# Reading an Antibody Interface on a DUF1918 Domain-Containing Protein

The target is a DUF1918 domain-containing protein from Actinomycetota, and the binder is an antibody Fv, with residues counted sequentially along each chain.

Target sequence: MEIGTRVEVRNNFDHEWARGFEVIEVDMVSEEPAYRVKRTADGRPLPVWFTEDSIREERRGRGMWWV

Starting design, heavy and light chains: VH: QVQLVQSGAEVKKPGSSVKVSCKASGGSIFDFGVSWVRQAPGQGLEWMGWIAPMYGSTNYAQKFQGRVIITADESSNTAYMELNSLKSEDTAVYYCAKIADDGGRNLGTPGALFLDIWGQGTMVTVSS VL: DIVLTQTPLSLPVSLGDQASISCRSSQSAIDSNGNDNFHWYLQKPGQSPKLLIYKVSDRYSGVPDRFSGSGSGTDFTLKISRVEAEDLGVYFCSQQEKGAKTTFGAGTKLELK

A model of the two together, with the target as the first chain:
Amino acid sequence: MEIGTRVEVRNNFDHEWARGFEVIEVDMVSEEPAYRVKRTADGRPLPVWFTEDSIREERRGRGMWWV
Amino acid sequence: QVQLVQSGAEVKKPGSSVKVSCKASGGSIFDFGVSWVRQAPGQGLEWMGWIAPMYGSTNYAQKFQGRVIITADESSNTAYMELNSLKSEDTAVYYCAKIADDGGRNLGTPGALFLDIWGQGTMVTVSS
Amino acid sequence: DIVLTQTPLSLPVSLGDQASISCRSSQSAIDSNGNDNFHWYLQKPGQSPKLLIYKVSDRYSGVPDRFSGSGSGTDFTLKISRVEAEDLGVYFCSQQEKGAKTTFGAGTKLELK
Repeated sequence: MEIGTRVEVRNNFDHEWARGFEVIEVDMVSEEPAYRVKRTADGRPLPVWFTEDSIREERRGRGMWWV
Repeated sequence: QVQLVQSGAEVKKPGSSVKVSCKASGGSIFDFGVSWVRQAPGQGLEWMGWIAPMYGSTNYAQKFQGRVIITADESSNTAYMELNSLKSEDTAVYYCAKIADDGGRNLGTPGALFLDIWGQGTMVTVSS
Repeated sequence: DIVLTQTPLSLPVSLGDQASISCRSSQSAIDSNGNDNFHWYLQKPGQSPKLLIYKVSDRYSGVPDRFSGSGSGTDFTLKISRVEAEDLGVYFCSQQEKGAKTTFGAGTKLELK
């Protein structure tokens, strides 16, 4: 995943997926990518990093072009 | 460095509601989770629920589901716990506590969760 | 739901004694990511609870090394090598479970004989 990708993240409290984030930073740790994200609603970056198993591209409804 | 300061003691009648505040300083309430724990006089600790403002998420203990509402307000840097339909057995000291994530500052898998910073407590007395 | 069973519920000591508090869990404290979600809190008289030991054995900042935690899976122990007056109070074990639900033991009151 690259910077600017709209994503869902697995919250670190109950491991449920939360929507409405965007990748702002990618770093490689031991040959594995880790991601830093911001909330799309207000642009606020989260204080935690997400591994690939805790981040995924945001699932859209019935089409890529819906608002 | 984070500190949590709670609102003052309250005396309530059965059937009413109470809303306890928990103001953060030394950090933003939006950057960490807040847990609410109560302690009835002479009793142990009872977890009520948590809020994770950064995710827009809450979780409530089954015992309090439907009676408790936990919120956070970024502009005042304050978390709130509201308990409705009060009974005499709700008489307790109510604590807010910061949820720490031991793995959250490191790249990789989420770590263990624990309560590292506690508020001073708010006594709520429910009596007729 | 997790049940934490602390023993003893009251522990009378003299200053300088060694103290040992046990906590047994109905479920393993190790989560699917391998983290130990078992912790100890101390509530001194008239105070809020404070974190003492996290992840079974890690001392929180400012906690003296006379406190040590040990155990694994379902059986955990807190030891105090030499009890001081500032150590008196109620010790609670705690475990995180699925959904970040928190369970506390009933507490062990460490008090002078």

Every structure and binding effect described here is a computed estimate, not a measurement, and would need to be confirmed by experiment.

## The heavy-chain CDR-H3 and CDR-H2 loops

The first design makes the mutation P110F in heavy-chain CDR-H3. It leaves the predicted hold of the binder on the target tighter than in the starting design, which is the running best at this point. Heavy-chain P110 only grazes the target's N12. F110 reaches much more of the surface, lying against R10, N11, N12, H15, F50 and S54. A likely reason is size: the broad aromatic ring covers a patch that the small proline leaves mostly open. P110F is carried forward.

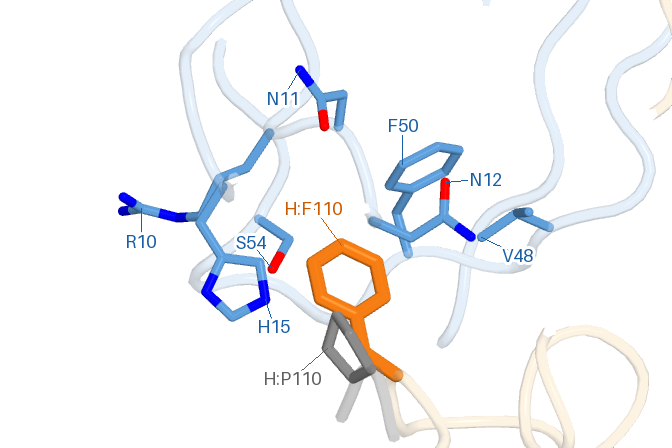
Heavy-chain P110F, with the old side chain in gray, the new one in orange and target residues R10, N11, N12, H15, V48, F50 and S54 in blue. The close-ups each come from a single predicted structure, whose polar contacts are dashed; the text follows the consensus of the predictions, so the two can differ.

The next design makes Y55F in heavy-chain CDR-H2. Against the running best, its predicted affinity goes down. Heavy-chain Y55 sits among the target's V9, N11, N12, F13, A18, L46 and F50, and also hydrogen-bonds to N12. F55 keeps most of the greasy neighbors but loses both the hydrogen bond and the contact with N12. The two side chains differ only by a hydroxyl group, so the loss of that polar group probably accounts for the drop. Y55 stays.

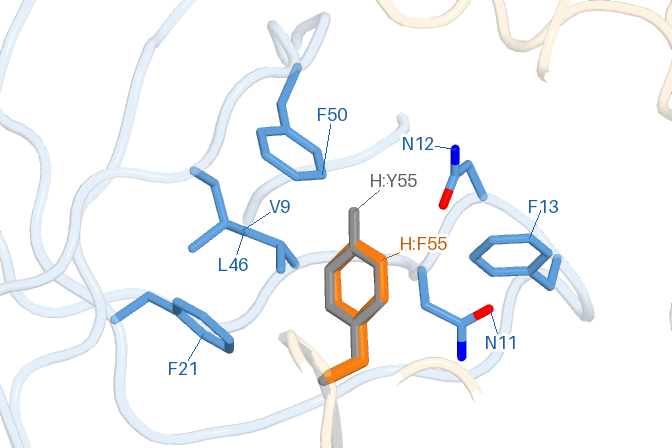
Heavy-chain Y55F beside target residues V9, N11, N12, F13, F21, L46 and F50.

Back in CDR-H3, the next design makes heavy-chain L107I. Incorporating it is predicted to leave affinity about the same. L107 rests on the target's D27, V29, A34 and W49; I107 keeps V29 and W49 but gives up the other two. Elsewhere, heavy-chain D101 picks up a contact with N12. Leucine and isoleucine are equally greasy and nearly the same shape, which may be why the swap matters so little. The running best is unchanged.

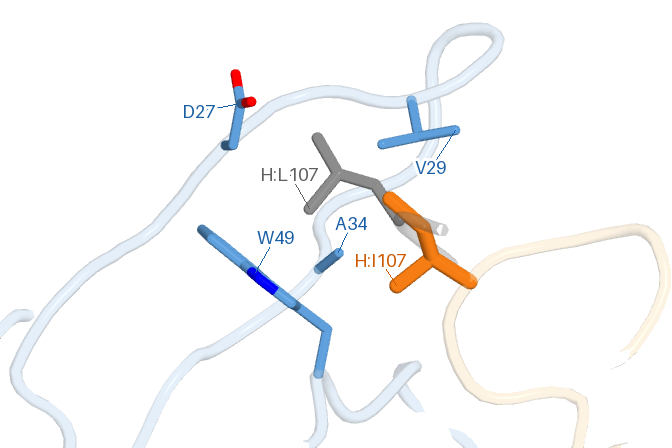
Heavy-chain L107I beside target residues D27, V29, A34 and W49.

Another design combines two heavy-chain mutations, Y55F + F110M. Versus the running best, the predicted binding advantage goes to the running best, and by a large margin. F55 again loses its contacts with the target's N12, while M110 keeps only N12 out of the six residues that F110 touches. Y55F alone, tested on this same background, costs less. That comparison suggests that M110 adds a penalty of its own, at least when F55 is present, and the slimmer side chain's lost coverage is a plausible cause. Neither mutation is kept.

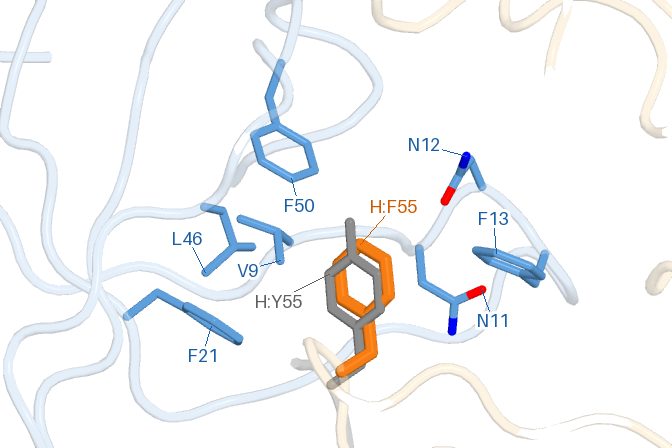
Heavy-chain Y55F, from the design that also carries F110M, beside target residues V9, N11, N12, F13, F21, L46 and F50.

## From heavy-chain CDR-H1 across to CDR-H3

Heavy-chain D31, in CDR-H1, becomes glutamate in the next design: D31E. With it, the binder is expected to bind the target about as before. D31 makes only marginal contact with the target's R44 and P47, and E31 settles against P47. The mutation lengthens the side chain by one carbon and keeps its negative charge, so a near-neutral result is unsurprising. The running best keeps D31.

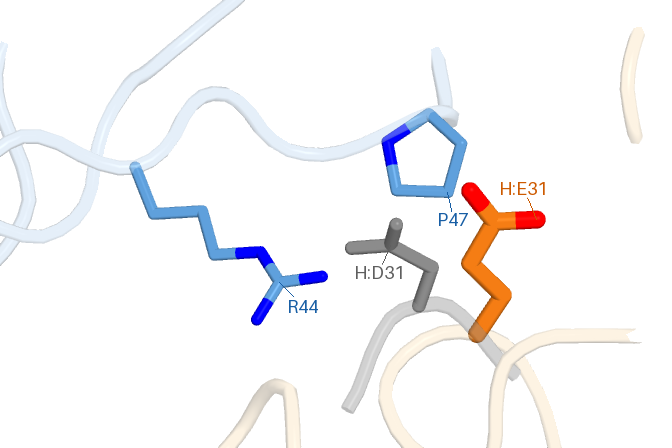
Heavy-chain D31E beside target residues R44 and P47.

The next design pairs P53N in heavy-chain CDR-H2 with I99W in heavy-chain CDR-H3. Together they leave the predicted hold on the target far looser than in the running best. Beforehand, P53 lightly meets the target's R39, and I99 presses against F13. The model cannot place either new side chain reliably, so there are no new contacts to interpret. Tryptophan is much bulkier than isoleucine and may not fit beside F13, but this design cannot separate its effect from that of N53. Both mutations are dropped.

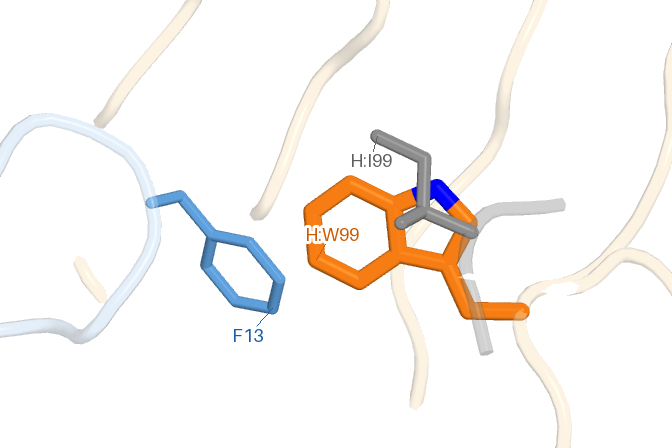
Heavy-chain I99W, from the design that also carries P53N, beside target residue F13.

Two neighboring glycines in heavy-chain CDR-H3 change next: G103N + G104L. Against the running best, predicted affinity goes up. Neither glycine has a lasting contact with the target, and N103 gains none. At L104, a hydrogen bond forms between its backbone and the backbone of the target's W49, while heavy-chain L107 loses its own contact with W49. The new backbone link may contribute to the gain, but it does not involve the leucine side chain, and the two mutations are not tested apart. Both are carried forward.

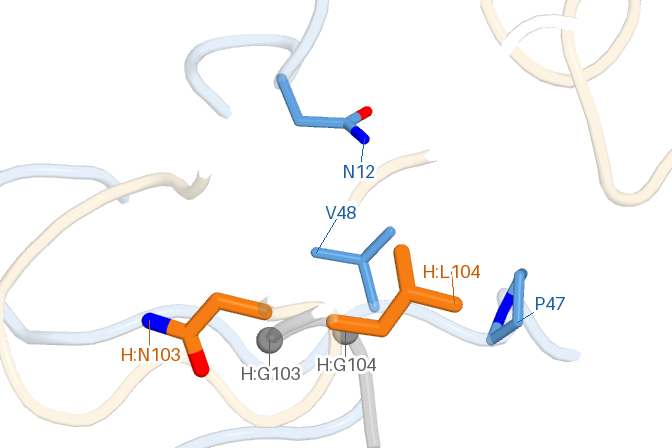
Heavy-chain G103N and G104L, with target residues N12, P47 and V48.

## Light-chain CDR-L3 and the heavy-chain loops facing it

The next design turns to light-chain CDR-L3 with K98D. Incorporating it is predicted not to alter affinity noticeably. Neither K98 nor D98 holds a lasting contact with the target. The mutation reverses a charge, yet with no close partner on the target that reversal probably has little to act on. The running best keeps K98.

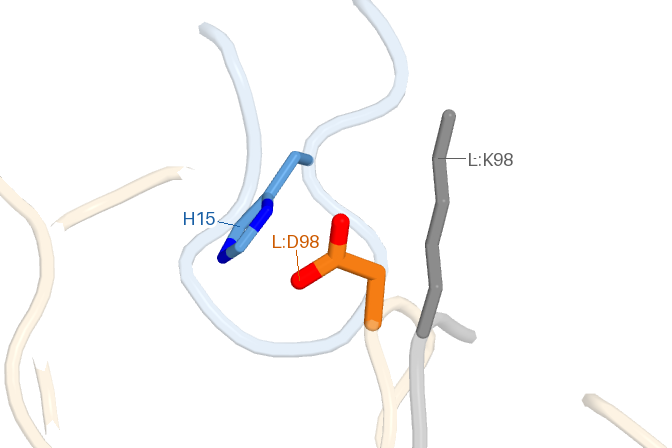
Light-chain K98D, with target residue H15.

Two heavy-chain mutations follow together: Y55W in CDR-H2 and G108S in CDR-H3. In predicted binding versus the running best, the advantage lies strongly with the running best. W55 keeps the hydrogen bond to the target's N12 and gains F21, though it no longer rests against N12. G108 only brushes T51 and D53, and S108 has no lasting contact. Elsewhere, heavy-chain W50 lets go of D14, and heavy-chain E74 loses its salt bridge with R39 as well as its unfavorable closeness to D42. Tryptophan's extra bulk may disturb the surroundings, but G108S could share the blame. Neither mutation is kept.

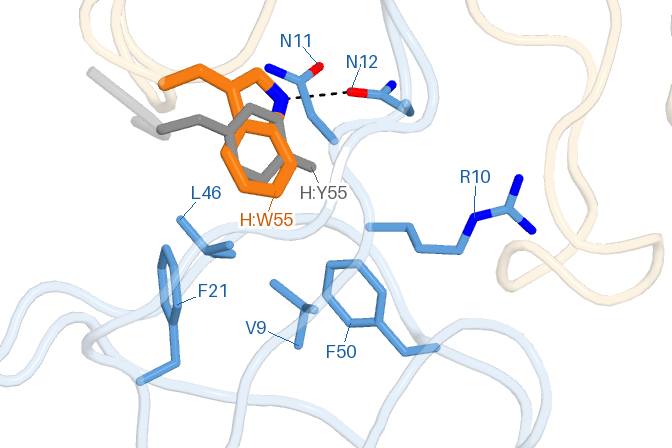
Heavy-chain Y55W, from the design that also carries G108S, beside target residues V9, R10, N11, N12, F21, L46 and F50.

The next design places a lysine on each chain: heavy-chain S57K in CDR-H2 and light-chain G99K in CDR-L3. With this pair, the binder may well bind the target just as before, according to the prediction. Heavy-chain S57 scarcely meets the target's N11, whereas K57 forms salt bridges with D14 and E16. Light-chain K99 also settles against D14, while its neighbor, light-chain A100, loses its contact with F13. The new charge pairing may be offset by that loss, though the design does not show how much each lysine contributes. Neither is carried forward.

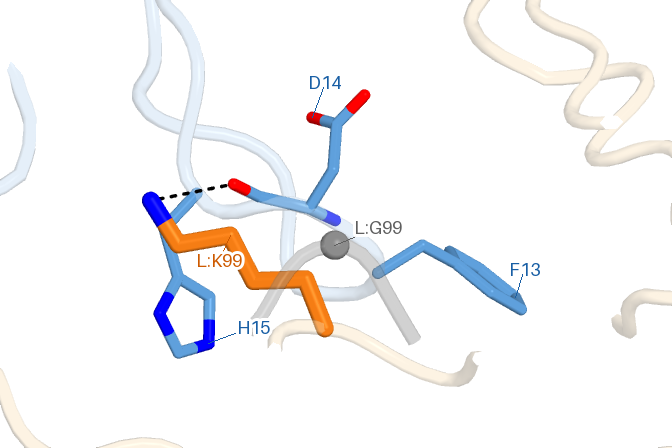
Light-chain G99K, from the design that also carries heavy-chain S57K, beside target residues F13, D14 and H15.

Heavy-chain I99W returns, this time with light-chain G99H. The pair leaves the binder's predicted hold on the target much looser than the running best's. I99 starts out against the target's F13, and light-chain G99 lies at the margin of F13 and D14. Neither replacement has a dependable modelled position, so the contacts do not explain the result. Both designs containing I99W fare far worse, which casts suspicion on the tryptophan, but it has a different companion each time and is never tested alone. Neither mutation is kept.

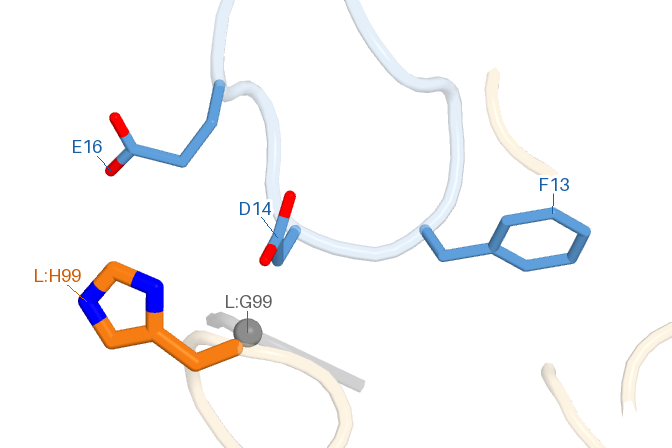
Light-chain G99H, from the design that also carries heavy-chain I99W, beside target residues F13, D14 and E16.

## Heavy-chain position 55 and its surroundings

The next design joins heavy-chain Y55F with F110L. Predicted affinity goes down sharply against the running best. F55 gives up N12 and A18 on the target, and L110 loses the whole patch around R10, N11, N12, H15 and S54, retaining only a faint touch on T51. The heavy-chain L104 backbone bond to W49 also disappears, as does R105's contact with that residue. Gains elsewhere, heavy-chain L107 on W49 and a backbone bond from light-chain A100 to F13, do not make up for this. Lost aromatic coverage at 110 is a reasonable suspect, but the pair does not isolate it. Both mutations are dropped.

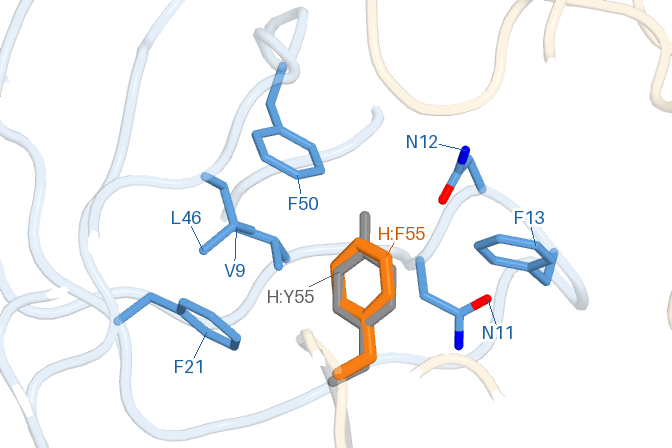
Heavy-chain Y55F, from the design that also carries F110L, beside target residues V9, N11, N12, F13, F21, L46 and F50.

Next come heavy-chain F30D in CDR-H1 and Y55M in CDR-H2. Incorporating both is predicted to reduce affinity greatly. F30 lies over the target's R39, R44 and L46, while Y55 has its broad set of contacts and its hydrogen bond to N12. Neither D30 nor M55 can be placed with confidence. Both aromatic rings are gone, which may well matter, but the model does not show what replaces them or which loss costs more. The running best keeps F30 and Y55.

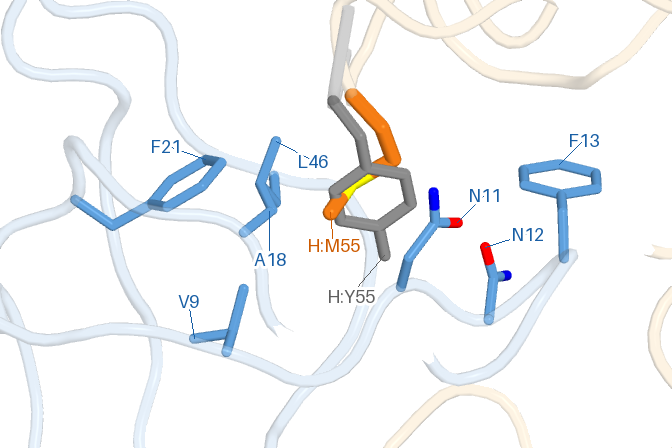
Heavy-chain Y55M, from the design that also carries F30D, beside target residues V9, N11, N12, F13, A18, F21 and L46.

The next design makes a single mutation, heavy-chain Y55K. Versus the running best, it comes out far behind in predicted binding. K55 keeps no lasting contact with the target, and the whole binder shifts in the model. Heavy-chain S28 loses its hydrogen bond to R44, W50 loses D14, and L104 loses its backbone bond to W49; L113 gains N12. A charged, flexible chain is probably a poor substitute for an aromatic ring among greasy residues such as V9, F13, L46 and F50. Y55 remains.

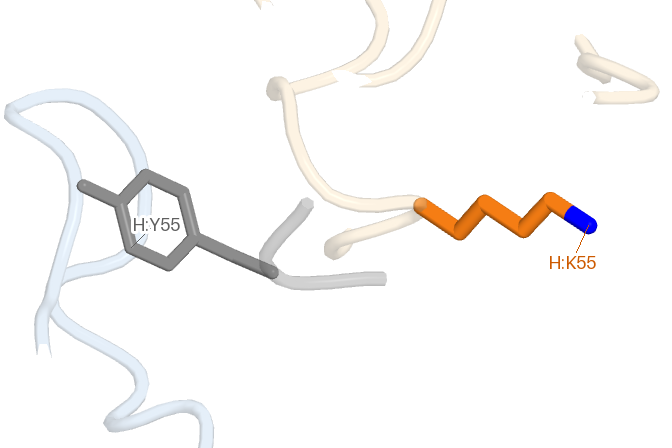
Heavy-chain Y55K, with the old binder laid onto the new pose and no target residue close enough to be drawn.

Heavy-chain Y55F now appears alone on the updated background, which includes N103 and L104. With it, the binder is predicted to bind the target far less avidly. As before, F55 loses the hydrogen bond and the contact with the target's N12. This time the L104 backbone bond to W49 goes too, while light-chain A100 gains a backbone bond to F13. The missing hydroxyl again looks like the simplest cause. Since Y55F alone is this costly here, the earlier pairing with F110L says little about leucine itself. The running best stands.

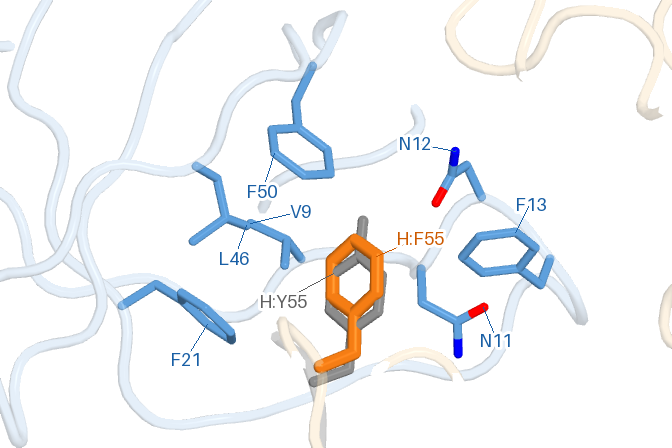
Heavy-chain Y55F on the updated background, beside target residues V9, N11, N12, F13, F21, L46 and F50.

## Heavy-chain position 57 and the acidic D14 and E16

The next design combines heavy-chain S57F with light-chain A100S. Together they leave the predicted hold on the target far looser than the running best's. S57 has only a slight contact with the target's N11, and light-chain A100 sits against F13. Neither new side chain has a trustworthy position, so the contacts offer no firm explanation. Phenylalanine brings bulk without a charge to a spot near D14 and E16, but A100S may be equally responsible. Neither mutation is kept.

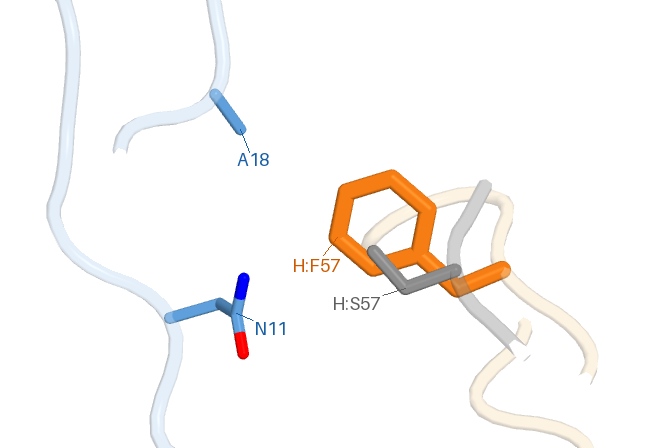
Heavy-chain S57F, from the design that also carries light-chain A100S, beside target residues N11 and A18.

Heavy-chain S57K then returns, now with N106G in CDR-H3. Predicted affinity goes up against the running best. K57 lies along the target's D14 and forms salt bridges with D14 and E16, a natural match of opposite charges. Position 106 meets W49 and T51 only lightly, both before and after the change. The contacts therefore point toward K57, but S57K paired with light-chain G99K brought no gain, so N106G may matter in a way the contacts do not reveal. Both mutations are carried forward.

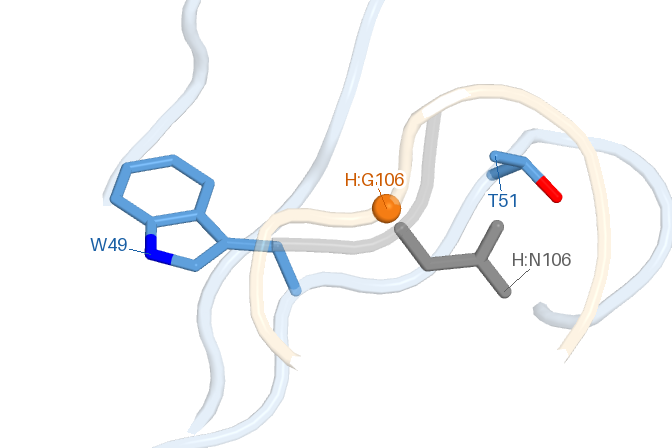
Heavy-chain N106G, from the design that also carries S57K, beside target residues W49 and T51.

This last design is the overall best, and it is predicted to bind far better than the starting design. It carries heavy-chain P110F, G103N, G104L, S57K and N106G.

Final design, heavy and light chains: VH: QVQLVQSGAEVKKPGSSVKVSCKASGGSIFDFGVSWVRQAPGQGLEWMGWIAPMYGKTNYAQKFQGRVIITADESSNTAYMELNSLKSEDTAVYYCAKIADDNLRGLGTFGALFLDIWGQGTMVTVSS VL: DIVLTQTPLSLPVSLGDQASISCRSSQSAIDSNGNDNFHWYLQKPGQSPKLLIYKVSDRYSGVPDRFSGSGSGTDFTLKISRVEAEDLGVYFCSQQEKGAKTTFGAGTKLELK

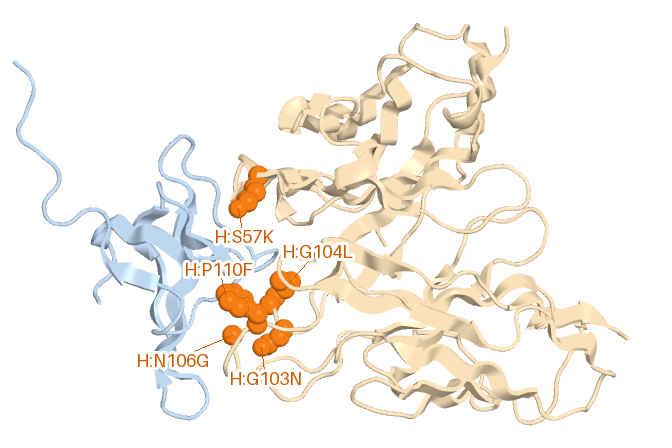
The whole final complex, with the target in pale blue, the binder in pale orange and the side chains that differ from the start shown as orange spheres.

## What this target wants from a binder

The predictions favor a binder whose heavy chain does most of the work. The clearest requirement is tyrosine at heavy-chain position 55, where the target offers greasy residues around F13, L46 and F50 beside the polar N12. An aromatic ring with a hydroxyl serves both. Phenylalanine alone loses ground on two backgrounds, and lysine alone does far worse. Tryptophan and methionine also fail, though only in company with other mutations. Tryptophan's modelled hydrogen bond to N12 suggests that keeping this bond is not enough by itself.

Heavy-chain position 110 favors a large aromatic side chain over R10, N11, N12 and H15. Phenylalanine clearly beats proline. Methionine and leucine look poor, but they are tried only alongside Y55F.

At heavy-chain position 57, a positive charge suits the acidic D14 and E16, with the reservation that lysine helps in one pairing and makes no difference in another. Bulky, uncharged phenylalanine is best avoided there, although its one trial also changes light-chain A100.

Heavy-chain I99 is best left in place against F13, since tryptophan accompanies a large loss both times, never alone. Heavy-chain F30, over R39, R44 and L46, also merits keeping, on the weaker evidence of one paired mutation. N103 and L104 are favored as a pair, with L104's backbone bond to W49 a feature worth preserving.

Other positions are more forgiving. Heavy-chain 107 accepts isoleucine for leucine, heavy-chain 31 accepts either acid, and light-chain 98 tolerates a reversed charge. Overall, the predictions favor aromatic coverage around N11, N12 and F13, a hydroxyl near N12 and a positive charge facing D14 and E16, and they advise against trading heavy-chain Y55 for anything tried so far.